Replacements in a minibinder for a Thalassovita Phd/YefM antitoxin

The target is a type II toxin-antitoxin system Phd/YefM family antitoxin from Thalassovita, possibly a single domain of it.

Target sequence: MLENGVLPSSYLRTNLADVLNSVRYAQRRYLITRGSQPVAALVLPHELDVVEELVRKSPAQKEYEYMARMEAWRRASVVARAG

Starting minibinder: MSRFYIPLFSKDRRVIIELERDDDGNIYATLYEYEDGKWNPVEEADTKEDVIDLIMDAIDDAQ

Here is the predicted structure of the unmutated complex.
């Protein structure tokens, strides 16, 4: 199983299809960066089951699963909330 | 049809991009914002250039 990678947002802009192939078929996950700043992630639905459900399942279930996944991604950085 | 998700690290809103890819390799994007207990579609793109613009603009706006 391939582990998480780091992907500059500019690389995503010019190589979107290849990046999606690596996520789908090589089971990679990416933190997307600008400079050294993580700004987003790129994942498959089953790696974020909560994300796949955000459109089609109950709001409470979507929220719980989304927060759990985002907490896993936040372990490498601190995300300040309002305050 | 394949699906991919780009959750954004936003300071004050939760935003996620859903990407869909059809069998011909065409990519479509939908931007969702979480509001009042539900995810609302707020922008869609259906060409390569518009999809890339949607993604890059959403990243910029989340900073």
């Amino acid at each position: 199983m391939l582990e998480n990678g780091v992907l500059p947002s500019s690389y995503l802009r010019t190589n979107l299809a290849d990046v999606l192939n690596s996520v789908r078929y090589a089971q990679r996950r990416y933190l997307i960066t600008r400079g050294s700043q993580p700004v987003a992630a790129l994942v498959l639905p089953h790696e974020l089951d909560v994300v796949e459900e955000l459109v089609r399942k109950s709001p409470a279930q979507k929220e719980y699963e989304y927060m759990a996944r985002m907490e896993a991604w936040r372990r490498a950085s601190v995300v300040a909330r309002a305050g | 049809m394949s699906r991919f998700y780009i959750p954004l690290f936003s300071k004050d809103r939760r935003v996620i991009i859903e990407l869909e890819r059809d069998d011909d390799g065409n990519i479509y994007a939908t931007l969702y914002e979480y509001e009042d207990g539900k995810w609302n579609p707020v922008e869609e793109a259906d060409t390569k250039e518009d999809v890339i613009d949607l993604i890059m603009d959403a990243i910029d706006d989340a900073q």

Every structure and binding effect described here is computed rather than measured.

The first trial makes W39M in the binder's fourth strand, where the tryptophan rests against target Y66. The variant is predicted to bind about as tightly as the starting design. Methionine finds no steady partner, so the aromatic contact appears dispensable in this pose. The start remains the working design.

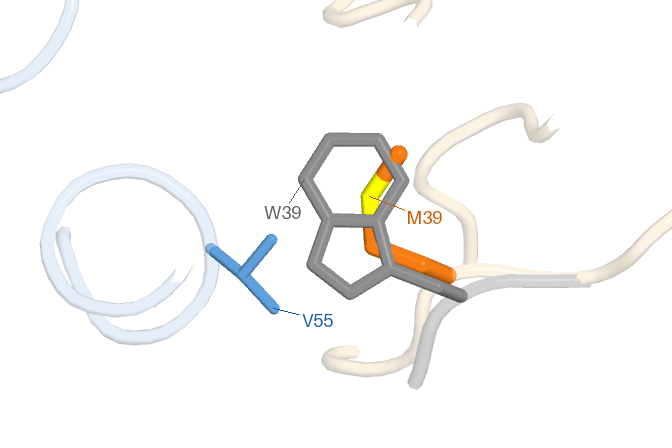
W39M near target V55, with the old binder laid onto the new pose, the old side chain gray, the new one orange and target residues blue. Here and below, any dashes link polar atoms that lie close in one sampled model; a bond that most other predictions lack is treated as absent in the text.

The next trial is F9Y/I27V. Binder F9, in a loop, lies against target L31, P38, V39, A40, M70 and W73, while third-strand I27 meets target L16 and L20. The pair is predicted to be unfavorable for binding and is dropped. Tyrosine keeps the backbone hydrogen bond to target V39 but packs only there, and valine just grazes L20. Either a hydroxyl in nonpolar surroundings or the shorter side chain could be responsible.

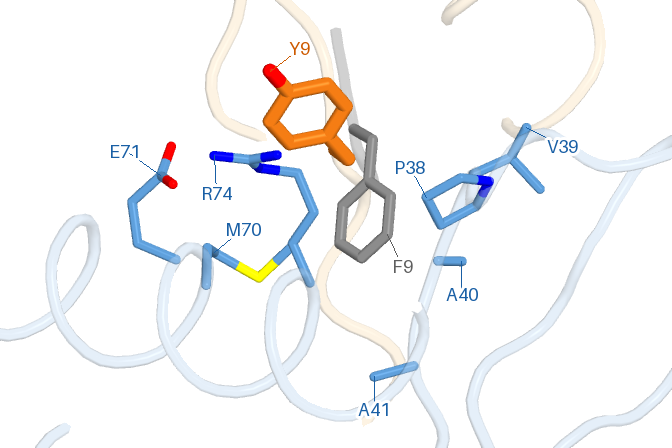
F9Y with target P38, V39, A40, A41, M70, E71 and R74.

P7M changes a first-strand proline that touches target A41 and M70 and forms a backbone hydrogen bond with A41. No real effect on affinity is expected, and proline stays. Methionine preserves the bond and leans on target V43, while binder I6 loses target L42. This looks like an even exchange of contacts.

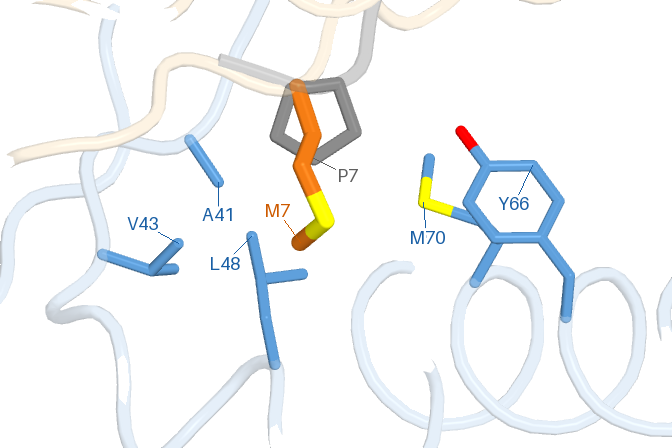
P7M with target A41, V43, L48, Y66 and M70.

Next door, I6Y replaces the isoleucine lying on target L42. In the model this seems to hurt binding severely, and it is discarded. The variant has no reliable pose, so its contacts cannot be read. Plausibly the ring is too large to fit where the binder's strand pairs with the target's.

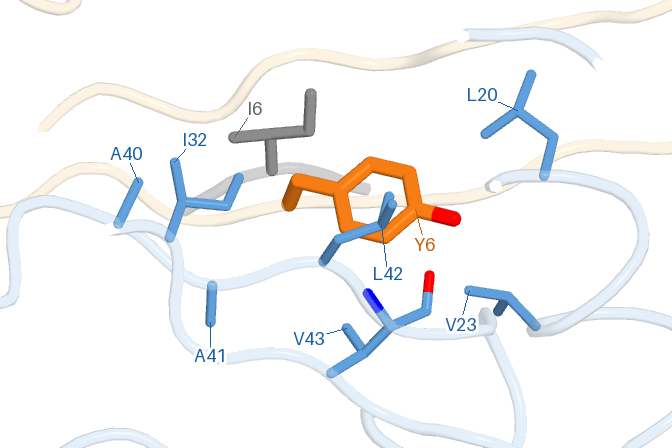
I6Y, laid onto the earlier design's pose, with target L20, V23, I32 and A40 to V43.

P7V/G37Y returns to the proline beside target A41 and M70 and also changes a loop glycine with no steady target contact. This variant is predicted to bind more tightly and becomes the working design. Valine keeps the backbone bond to A41 and packs against helical target V51, while the tyrosine makes no lasting contact. Binder R14 and W39 now reach target R56 and E52, respectively, though binder I6 loosens from L42. Valine suits a strand and may help seat the binder against this helix, but the trial does not separate the two replacements.

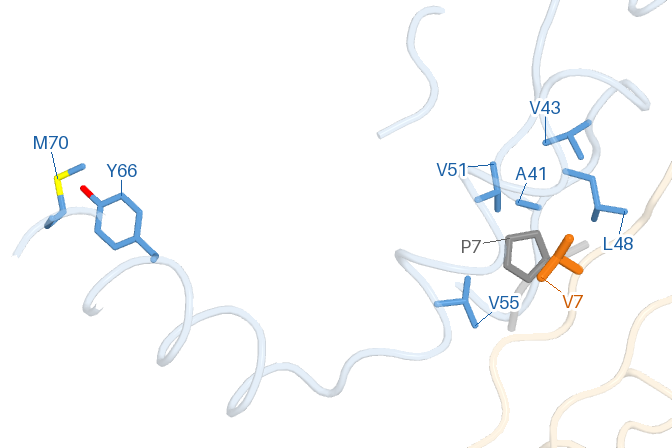
P7V with target A41, V43, L48, V51, V55, Y66 and M70.

In S2A/R14I, the binder's first-strand serine only brushes target R24. Its second-strand arginine forms a salt bridge with target E52 and lies along R56 despite their like charges. The combination is computed to be unfavorable and is not kept. Alanine settles against R24, but isoleucine has no steady partner. Binder F4 also loses target L44, and binder R21 comes close to the similarly charged R24. The missing salt bridge is a plausible cause, though not isolated here.

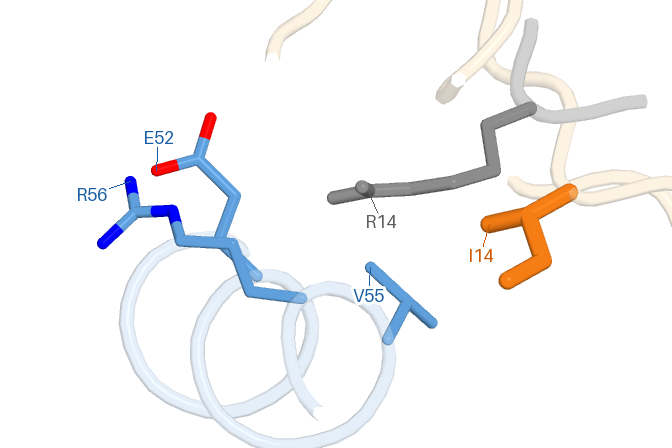
R14I with target E52, V55 and R56.

S2D/M56Q changes the same serine near target R24, along with a binder helix methionine that packs against target L12 and R13. The expected effect on affinity is negligible, so the working design stands. Aspartate makes a salt bridge with R24, and glutamine hydrogen-bonds to target R34 and the backbone of S9. Binder D53 pairs with target R13, while binder I55 loses target L16. The polar gains may just offset the lost nonpolar packing.

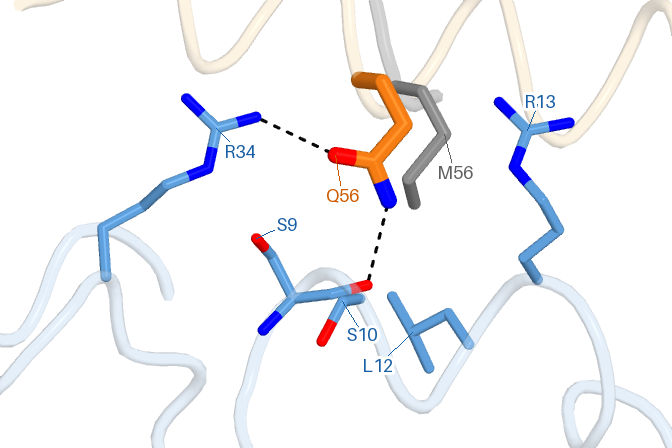
M56Q with target S9, S10, L12, R13 and R34.

R14I is then tried alone, removing the arginine that meets target E52 and R56. It seems to hurt modelled binding and is set aside. Isoleucine now touches target M70 instead. This replacement is therefore enough for a predicted loss, probably because a nonpolar contact cannot make up for the E52 salt bridge.

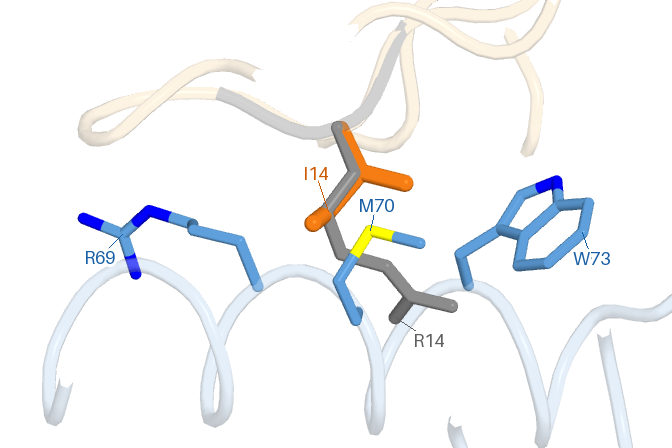
R14I, with the old binder laid onto the new pose, and target R69, M70 and W73.

R14E reverses the charge facing target E52 and R56. The variant is predicted to bind more loosely, and arginine is retained. Glutamate does form a salt bridge with R56, but it gives up the one with E52 and may be repelled by that acid. With the isoleucine result, this suggests that pairing with E52 matters more than relieving the like charge at R56.

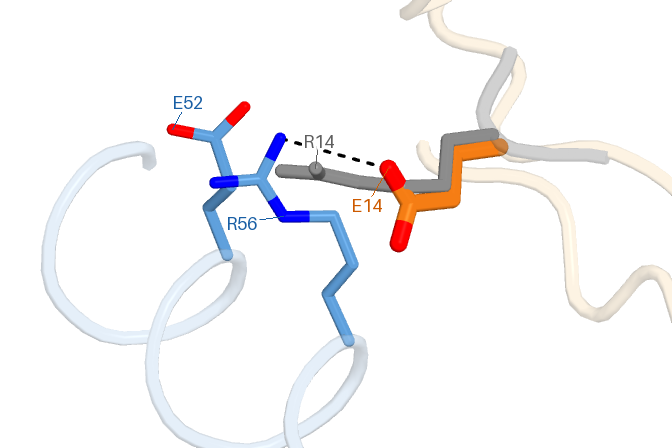
R14E with target E52 and R56.

K48E reverses another charge, at a binder helix position with no steady target contact. It is predicted to be neutral for binding and is not adopted. Glutamate only skims target L16 and A17, which offer it no charged partner. Binder I6 and I52 gain packing on target L42 and L16, respectively, without evident benefit.

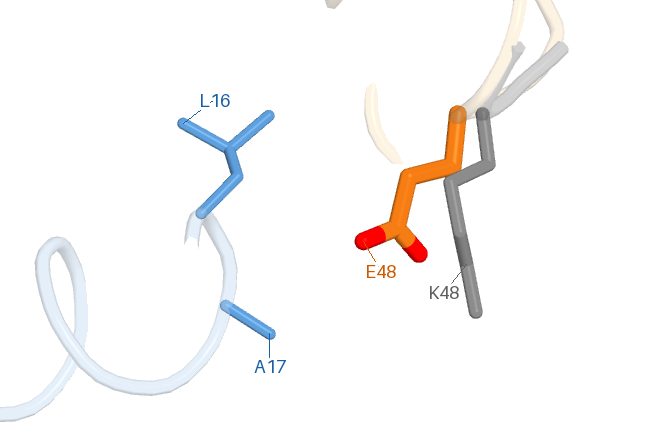
K48E, with the old binder laid onto the new pose, and target L16 and A17.

I6W/M56Q replaces the isoleucine, now in light contact with target I32, A40, A41 and L42, and the methionine on target L12 and R13. The computed effect on affinity is strongly detrimental, and neither is kept. No dependable pose emerges. Since M56Q was tolerated alongside S2D and I6Y alone was very damaging in the model, tryptophan is the likelier cause. Light contact evidently need not mean spare room.

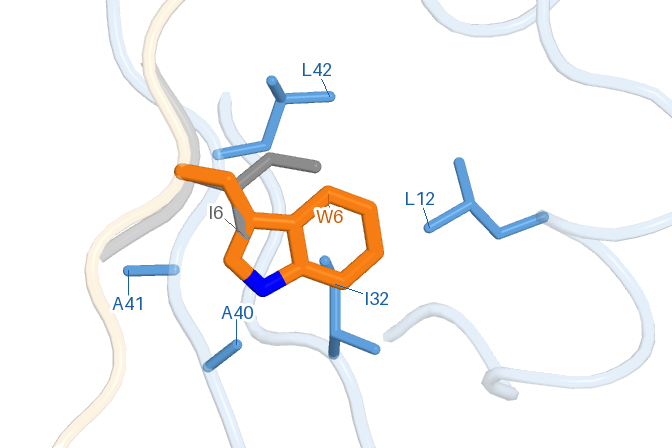
I6W, laid onto the earlier design's pose, with target L12, I32, A40, A41 and L42.

V7A trims the binder valine that packs against target V51 and bonds through its backbone to A41. The prediction is that this hurts binding, so valine stays. Alanine keeps the backbone bond but loses V51. Proline, methionine and valine each found nonpolar packing from this position, and a lone methyl group is probably too short to do so.

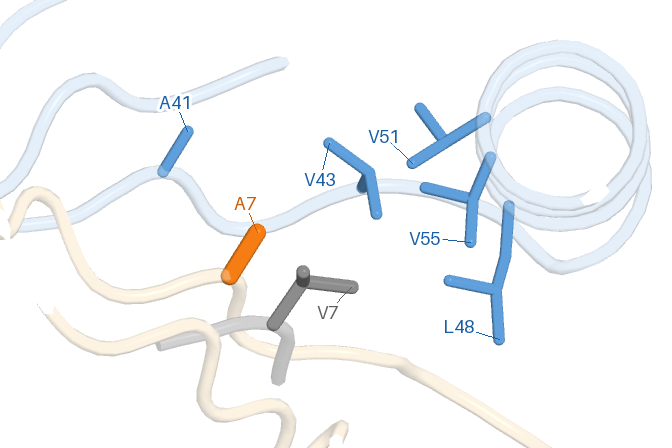
V7A with target A41, V43, L48, V51 and V55.

V51T alters the binder's own V51, a helix residue that grazes target L16. The variant is predicted to bind much like the working design, which is unchanged. The similarly shaped threonine grazes L16 too, while binder I52 gains L16 and binder I27 loses target L20. So marginal a contact seems able to tolerate a hydroxyl.

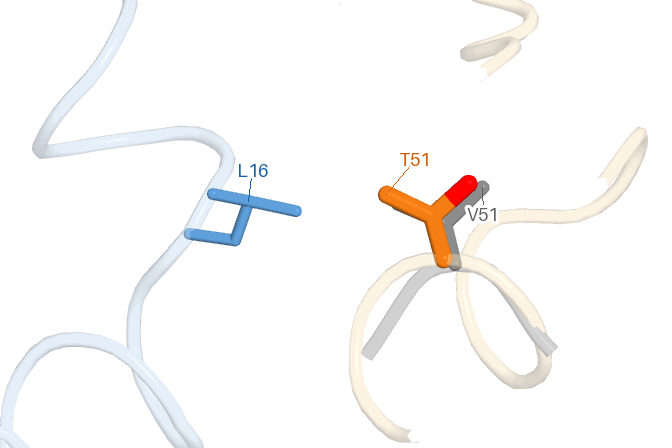
Binder V51T, with the old binder laid onto the new pose, and target L16.

R21M replaces an arginine in the binder's second strand that hydrogen-bonds to target N21. It is predicted to be favorable and joins the working design. Methionine gives up that bond and packs on target L20, while binder F4 loses target L44. Covering the leucine is probably worth more than a hydrogen bond that water can also supply, and removing a positive charge near target R24 may help.

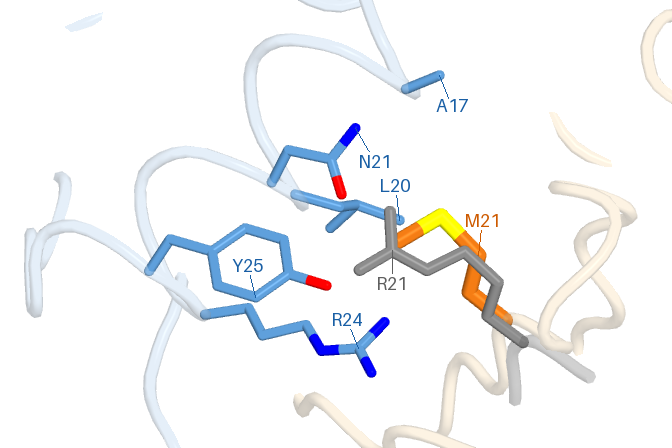
R21M with target A17, L20, N21, R24 and Y25.

F4A/F9L removes two aromatic rings from the binder. First-strand F4 lies on target L20, V23 and R24, and F9 now contacts target L31, P38 through A41, V55 and E63. The expected effect on affinity is highly detrimental, and both rings are retained. Alanine makes only glancing contacts, and leucine keeps the V39 backbone bond but packs only on P38 through A40. Binder S2 loses its hydrogen bond to target R24, and binder V7 loses target E52 and V55. Small gains by binder W39 and V51 do not compensate. The rings probably anchor the two ends of the paired segment, although their separate shares are unknown.

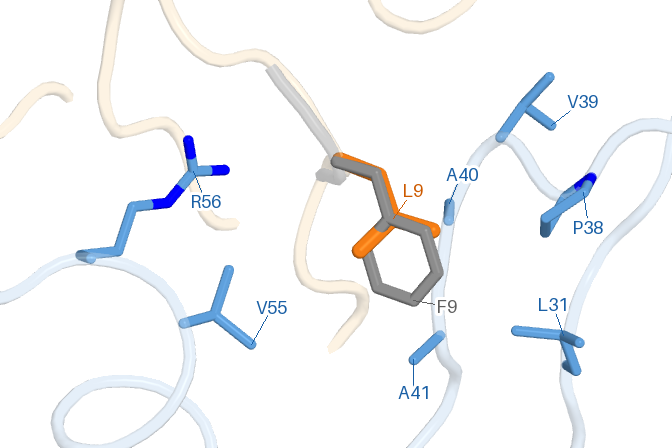
F9L with target L31, P38, V39, A40, A41, V55 and R56.

K11Y/D60E changes a binder loop lysine that brushes target P59 and a helix aspartate that forms a salt bridge with target R34. Together they seem not to matter for predicted binding, and they are left out. Tyrosine packs against P59 and binder I59 gains R34, but the longer glutamate hardly reaches that arginine. Added packing may balance the lost salt bridge.

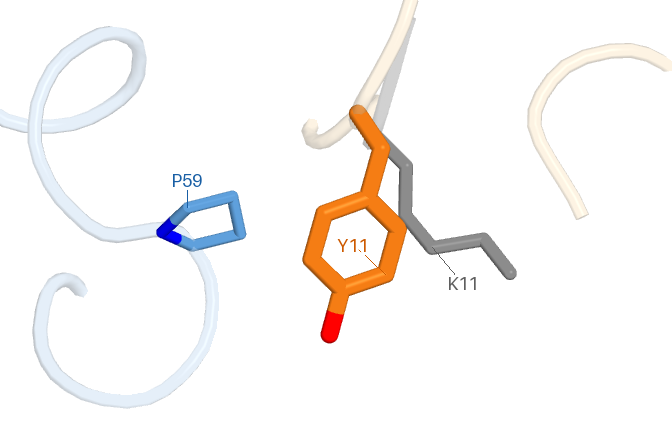
K11Y with target P59.

The best design overall carries P7V/G37Y/R21M. It has a confidently modelled interface and is predicted to bind far better than the start.

Final sequence: MSRFYIVLFSKDRRVIIELEMDDDGNIYATLYEYEDYKWNPVEEADTKEDVIDLIMDAIDDAQ

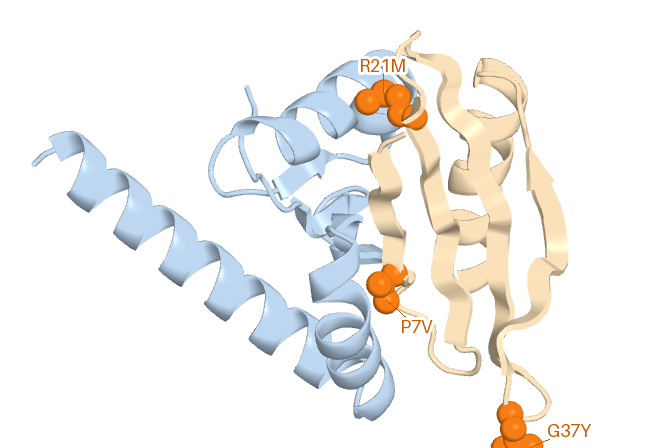
The final complex, with the target pale blue, the binder pale orange and side chains that differ from the start as orange spheres.

The predictions favor a binder that pairs its backbone with target V39, A41 and V43, through binder positions 9, 7 and 5, and covers the nonpolar surface on either side. Along that segment they favor a compact isoleucine at 6, valine at 7 against target V51 and V55, and phenylalanines at 4 and 9, though those were changed only in combinations. Target L16 and L20 suit nonpolar partners, notably methionine at binder 21, supported by leucine at 19 and isoleucines at 27 and 55. The charge with the clearest predicted value is arginine at binder 14, facing target E52, while extra polar contacts elsewhere bring no net gain. The changes to avoid are large aromatics at binder 6, alanine at 7, a nonpolar or acidic residue at 14, and shrinking both phenylalanines together.